# Mutating a nanobody against a nitrogenase-associated protein

The target, a nitrogenase-associated protein from Pseudomonadota (possibly one domain of it): MSSVIFYEKPGCTGNARQKALLREAGHEVEARNLLVHPWTAGALRSFFGGRPVAEWFNTSAPRIKSGEVSPQTLDEAAALALMLAEPLLIRRPLIECDGRRECGFDAAIERWLAVAQPAGDREGCPRNGAHAAHEPHACPSPASPAAGAA

The starting nanobody (VHH): EVQLVESGGGLVQPGGSLRLSCAASGFTSYLRVMGWFRQAPGQEREFVALIIRSDGSTDYSDSARGRFTISRDNAKNTVYLQMNSLKPEDTGVYFCAADDGEADTDEDFYTYWGQGTQVTVSS

Here is the predicted structure of the unmutated complex.
């Protein structure tokens, strides 16, 4: 088990559950408030890896739900500038463990950190219908071994 | 469009109990979270409790924890707030709120709101 740095929003029920799961798996979790952390663009960028820019955003954030911010239209520099000015826009959680930095709490993160999670709302599927109308939702894990049989 | 209607408010003595109801109607199949906020005169609206539709998990403000219980009846699209051991500082207008996104204690994450029901706790 290892020490995990967990960047959260206080009041987010999903973040609270994710911390509990990490602790139950035996990690020592150091929680940090993402909204007041003194981010630089470079530090923040290091959590997103090769993900498309639109996937760096918290699609539940009020300004995104309203259409005021449209992640699909932003390049990397514009996205980071917005997130530095308004950290509520940042996809949560941001996780650092053993020098590896990731964003979100999906099946890949769960495997990385050896977390068991019941089925349900662990999937943080983006709800941005205005700019993702033609993209399929990728919420369910594709665990079917027979997918290639046809 | 979602409509939320609160009921069950009233006048109660300190130490008493009330049960609030919030019925959701309209396009409710996408709702993920429902909750309660309250506002005393001249104060900012504050979080009280929330419940997640899919698994029934809950969260409470520090002032509500241990005294208030949020529950749901998904067949009726209704949530309830059982308020026990009421205190004068619980006085205010209680608003039901709902959203199709993440569950959060921050009111800015809630799209749909009821008109509120008055709770008054006085000796």

Residues are numbered sequentially along each chain, not by an antibody scheme. All structures and binding effects here were computed and would need confirming by experiment.

The target site included loop residues Lys9 to Cys12, Asn58, Ser60 and Arg92, and helical residues Thr13, Arg17, Pro62, Lys65 and Leu88. The binder met it mainly through CDR3, where Asp99, Asp100, Glu102 and Asp104 formed salt bridges, Ala103 and Thr105 hydrogen-bonded to the target backbone, and Phe109 supplied aromatic packing. From CDR2, Asp55 reached target Arg17.

## Histidine in place of Asp55, leucine in place of Glu102

The variant with histidine in place of Asp55 and leucine in place of Glu102 was predicted to bind less avidly than the starting design. Asp55 had paired with target Arg17, while Glu102 had paired with target Arg92 and hydrogen-bonded to Asn58 and Ser60. The variant had no reliable pose. Losing negative charge against a basic site was a plausible cause, though neither mutation could be blamed individually.

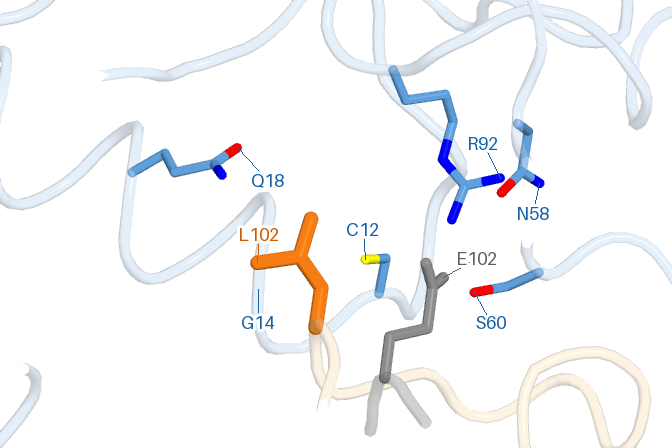
Leucine (orange) in place of Glu102 (gray), with target residues including Asn58, Ser60 and Arg92 in blue. Dashes in these pictures mark polar contacts in a single prediction; the description keeps to bonds found in a majority of the models.

## Asparagine in place of Asp55, tryptophan in place of Phe109

Applied to the starting design, asparagine in place of Asp55 with tryptophan in place of Phe109 was predicted to be detrimental to binding. Phe109 had nestled against target Lys9, Ser60, Pro62 and Leu88, and the new residues could not be placed with confidence. Asparagine lacks the charge for a salt bridge, and tryptophan may have been too bulky; either could have mattered.

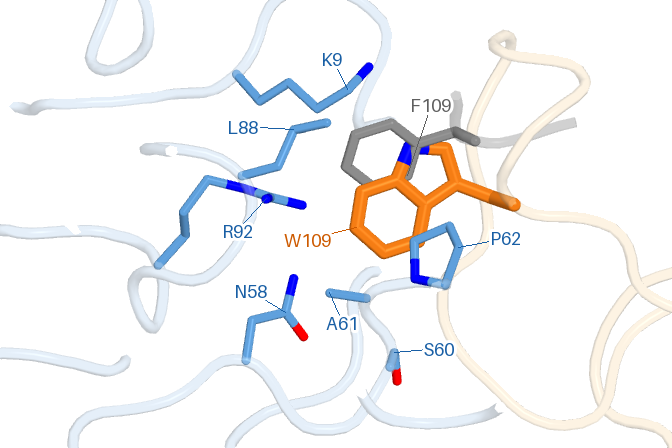
Tryptophan in place of Phe109, with target Lys9, Ser60, Pro62 and Leu88.

## Arginine in place of Phe109

Modeling suggested that arginine in place of Phe109 loosened binding, so the starting design remained the best so far. No dependable pose emerged. The mutation removed a ring suited to target Pro62 and Leu88, and probably brought an unwelcome positive charge near target Lys9.

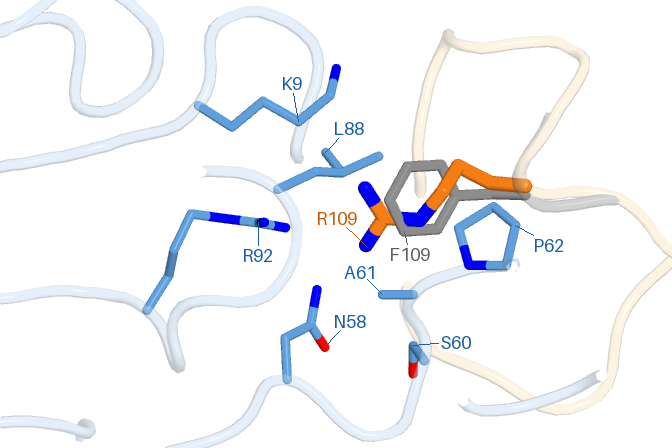
Arginine in place of Phe109, overlaid on the earlier pose, with target Lys9, Pro62 and Leu88.

## Tryptophan in place of Arg32

With tryptophan in place of Arg32, predicted affinity rose, and this became the best design so far. In CDR1, arginine had only grazed target Cys125, whereas tryptophan lay against Pro126 and Ala138 in the target's C-terminal region. Its broad ring probably suited those nonpolar side chains. The binder also shifted, and its Glu102 stopped packing against target Ser60.

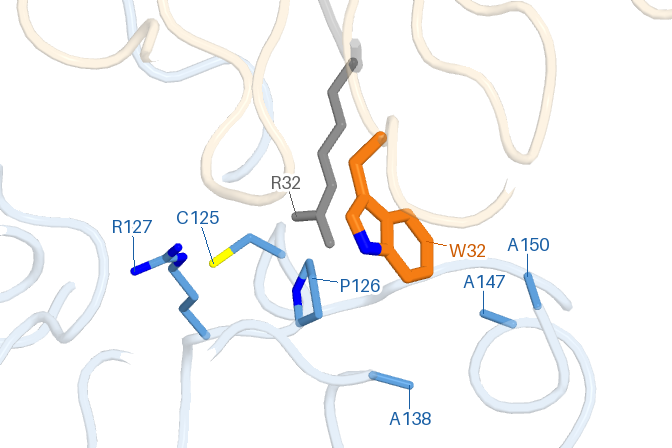
Tryptophan in place of Arg32, with target Cys125, Pro126 and Ala138.

## Valine in place of Asp108

The variant with valine in place of Asp108 was expected to bind far more avidly than the best design so far, and it was carried forward with Trp32 retained. Aspartate had scarcely reached target Pro62, but valine packed against it, plausibly a better match for proline's hydrocarbon ring. As the pose adjusted, binder Asp104 gained packing with target Cys12, and binder Asp106 formed a salt bridge with target Lys9. The benefit may therefore have extended along CDR3.

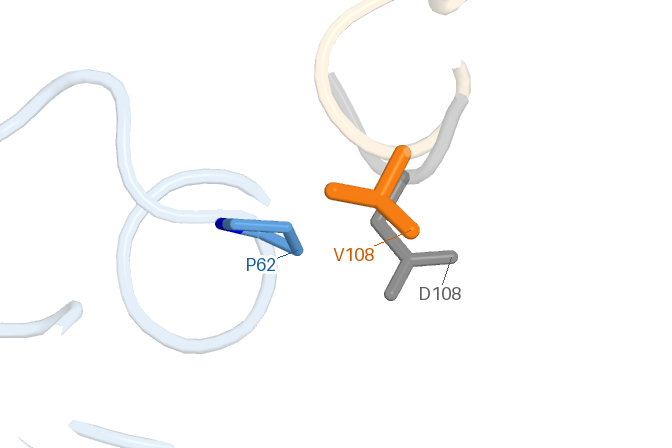
Valine in place of Asp108, with target Pro62.

## Arginine in place of Trp32

Applied to this binder, arginine in place of Trp32 was predicted to be roughly neutral, and Trp32 stayed. Packing against target Pro126 gave way to glancing contacts with Glu123, Gly124 and Pro126. The pose moved, and binder Asp100 switched its salt bridge from target Arg127 to Lys65. With Val108 present, the tryptophan seemed dispensable.

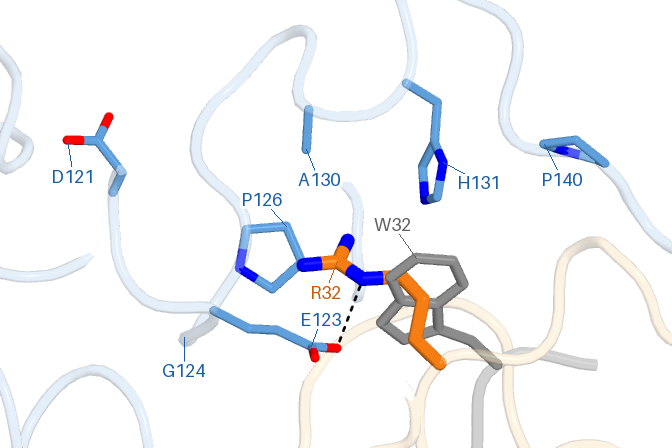
Arginine in place of Trp32, with target Glu123, Gly124 and Pro126.

## Isoleucine in place of Ser57

The modeled complex suggested that isoleucine in place of Ser57 left binding about level with the best design so far, and the mutation was not kept. This CDR2 serine had made no consistent target contact, while isoleucine leaned against target Arg17. That added contact was apparently not enough to matter.

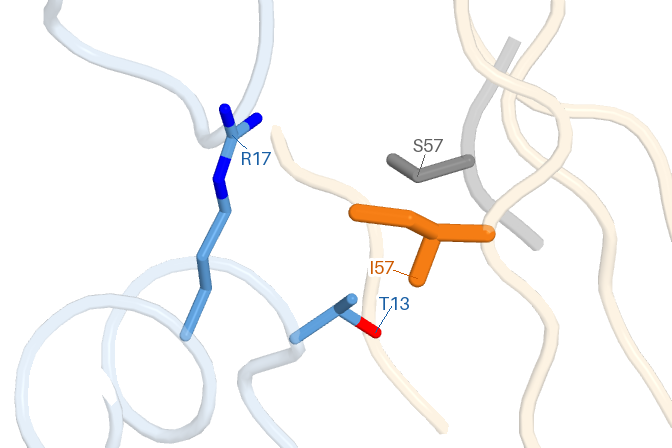
Isoleucine in place of Ser57, with target Thr13 and Arg17.

## Phenylalanine in place of Trp32, asparagine in place of Ala103

With phenylalanine in place of Trp32 and asparagine in place of Ala103, predicted affinity fell sharply. Trp32 had rested on target Pro126, and the Ala103 backbone had hydrogen-bonded to target Thr13; the variant's pose was uncertain. Because position 32 had tolerated arginine, crowding by asparagine seemed the likelier cause, but neither mutation was tested alone.

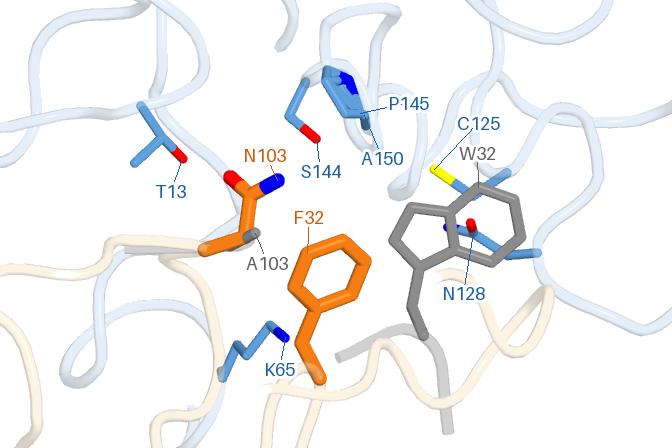
Asparagine in place of Ala103 and phenylalanine in place of Trp32, with target Thr13, Lys65 and Cys125.

## Leucine in place of Asp104

The variant with leucine in place of Asp104 was predicted to bind far less avidly than the best design so far. Asp104 had packed against target Lys9 and Cys12 and formed a salt bridge with that lysine. The variant yielded no trustworthy pose, but leucine is branched like aspartate and cannot pair with a charge, suggesting that packing alone was insufficient.

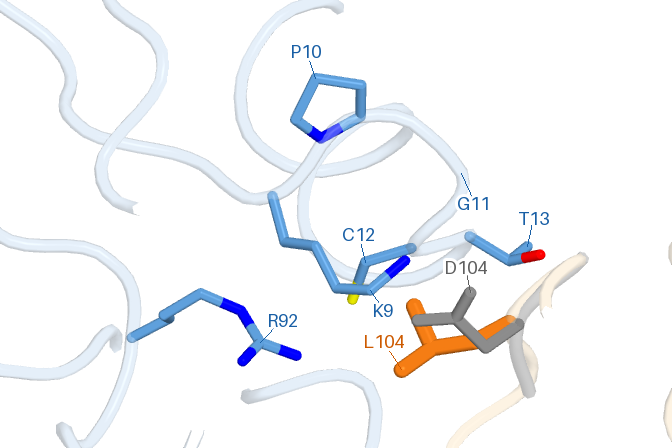
Leucine in place of Asp104, overlaid on the earlier pose, with target Lys9, Cys12 and Arg92.

## Tryptophan in place of Asp104

Tryptophan in place of Asp104 was predicted to be highly detrimental to binding, and its contacts could not be assigned reliably. A large ring offered no substitute for the salt bridge to target Lys9, and may also have crowded the target loop around Cys12.

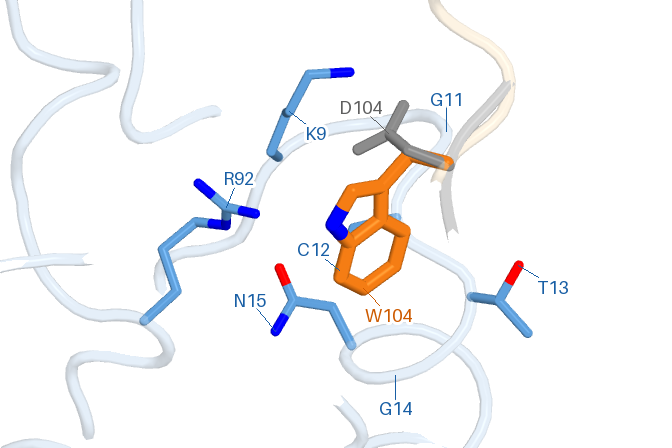
Tryptophan in place of Asp104, overlaid on the earlier pose, with target Lys9, Gly11 and Cys12.

## Tryptophan in place of Val108

Modeling suggested that tryptophan in place of Val108 greatly loosened binding relative to the best design so far. Valine had fitted against target Pro62, whereas the variant found no convincing pose. Since both aspartate and tryptophan fared much worse than valine, this position appeared to need a side chain that was compact as well as nonpolar.

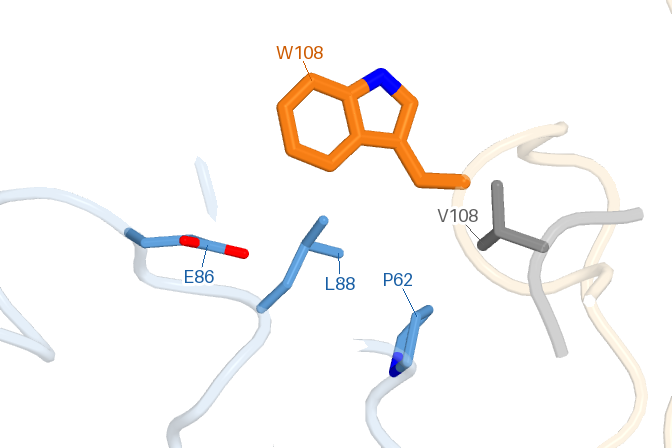
Tryptophan in place of Val108, with target Pro62, Glu86 and Leu88.

## Tyrosine in place of Phe109

With tyrosine in place of Phe109, computed affinity dropped steeply, and the pose became unreliable. Tyrosine adds only a hydroxyl to the ring that had sat among target Lys9, Ser60, Pro62 and Leu88. That group may have lacked room or a hydrogen-bonding partner.

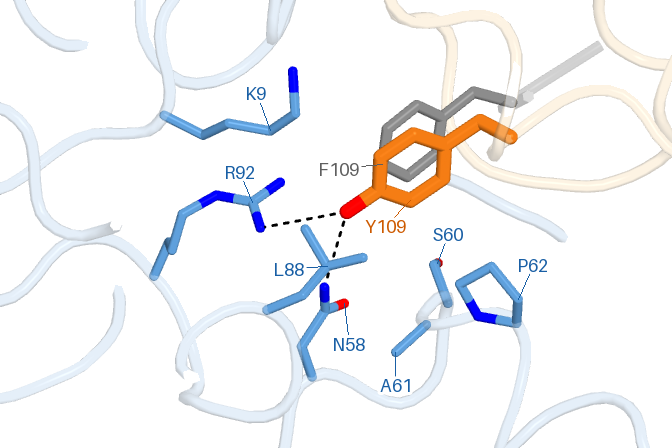
Tyrosine in place of Phe109, with target Lys9, Ser60, Pro62 and Leu88.

## Asparagine in place of Asp104

The variant with asparagine in place of Asp104 was expected to bind much less avidly than the best design so far, which still carried Trp32 and Val108. No clear binding mode emerged. Asparagine keeps aspartate's size and polarity but lacks its charge, so the lost salt bridge to target Lys9 was the simplest explanation for the leucine, tryptophan and asparagine results alike.

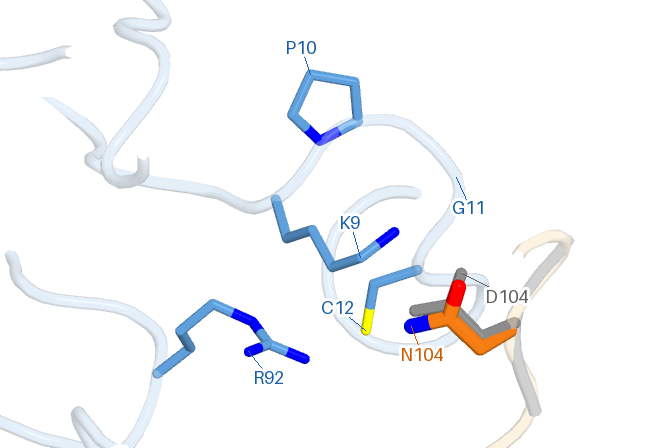
Asparagine in place of Asp104, overlaid on the earlier pose, with target Lys9, Cys12 and Arg92.

## Arginine in place of Trp32, tyrosine in place of Ser57

Together, arginine in place of Trp32 and tyrosine in place of Ser57 were predicted to be beneficial for binding, and both were kept. Arg32 gave up the packing with target Pro126 and made no lasting contact, while Tyr57, unlike serine, lay across target Thr13 and Arg17. The pose shifted, and binder Asp100 again traded target Arg127 for Lys65.

Arginine alone had been neutral in the same background, pointing to tyrosine as the source of the gain. Its ring may have helped by spanning Thr13 as well as Arg17, which isoleucine had not done.

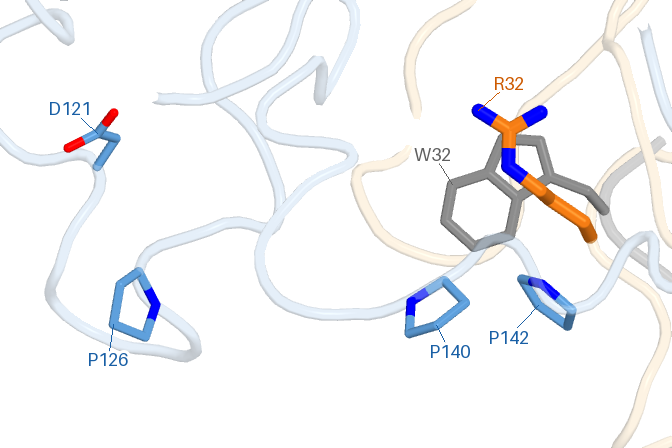
Arginine in place of Trp32, with target Asp121, Pro126, Pro140 and Pro142.

## Threonine in place of Ile52, aspartate in place of Glu102

The modeled complex suggested that threonine in place of Ile52 with aspartate in place of Glu102 greatly loosened binding, and neither was kept. Glu102 had engaged target Cys12, Asn58, Ser60 and Arg92, but aspartate merely brushed Ser60. In CDR2, position 52 exchanged faint contacts with target Thr13 and Arg17 for one with Glu123. The binder moved, and its Asp104 lost packing with target Cys12. Aspartate, one methylene shorter than glutamate, probably lacked the reach, although the threonine could have contributed.

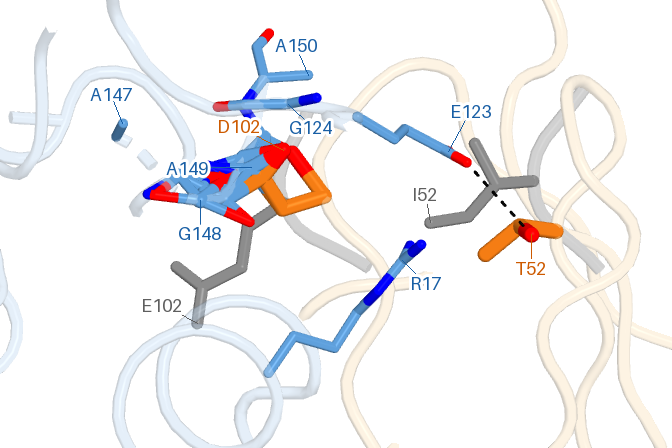
Aspartate in place of Glu102 and threonine in place of Ile52, with target Arg17, Glu123 and Gly124.

## The resulting design and what the target favors

The best design overall differed from the start by tyrosine in place of Ser57 and valine in place of Asp108, and was predicted to bind far better.

Its sequence: EVQLVESGGGLVQPGGSLRLSCAASGFTSYLRVMGWFRQAPGQEREFVALIIRSDGYTDYSDSARGRFTISRDNAKNTVYLQMNSLKPEDTGVYFCAADDGEADTDEVFYTYWGQGTQVTVSS

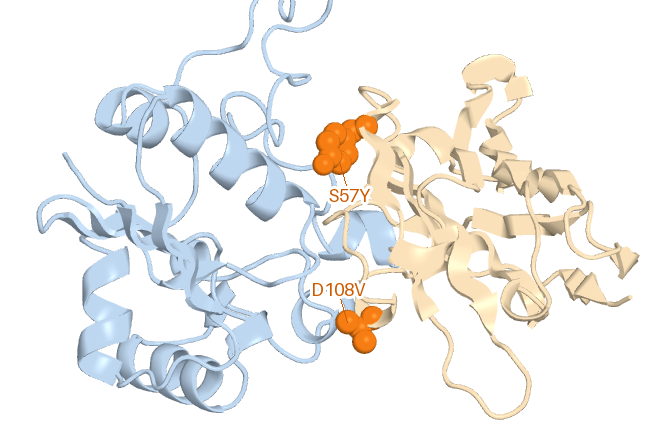
The whole final complex, with the target pale blue, the binder pale orange, and the changed side chains, Tyr57 and Val108, as orange spheres.

The predictions favored an acidic CDR3 facing this basic site. The evidence was clearest for a negative charge at binder position 104, beside target Lys9. Glutamate at 102 reached target Arg92 and Asp55 paired with target Arg17, though these binder residues, like Ala103 against target Thr13, were only mutated alongside others. Binder Asp99 and Asp100, paired with target Lys65, went untested.

Around those charges, the predictions favored closely fitted packing: compact, nonpolar valine at 108 against target Pro62, phenylalanine at 109 against target Pro62 and Leu88, and tyrosine at 57 across target Thr13 and Arg17. With Val108 present, binder position 32 accepted either arginine or tryptophan. The predictions argued against neutralizing Asp104, putting aspartate or a bulky ring at 108, introducing a hydroxyl or positive charge at 109 and, less certainly, shortening Glu102 or enlarging Ala103.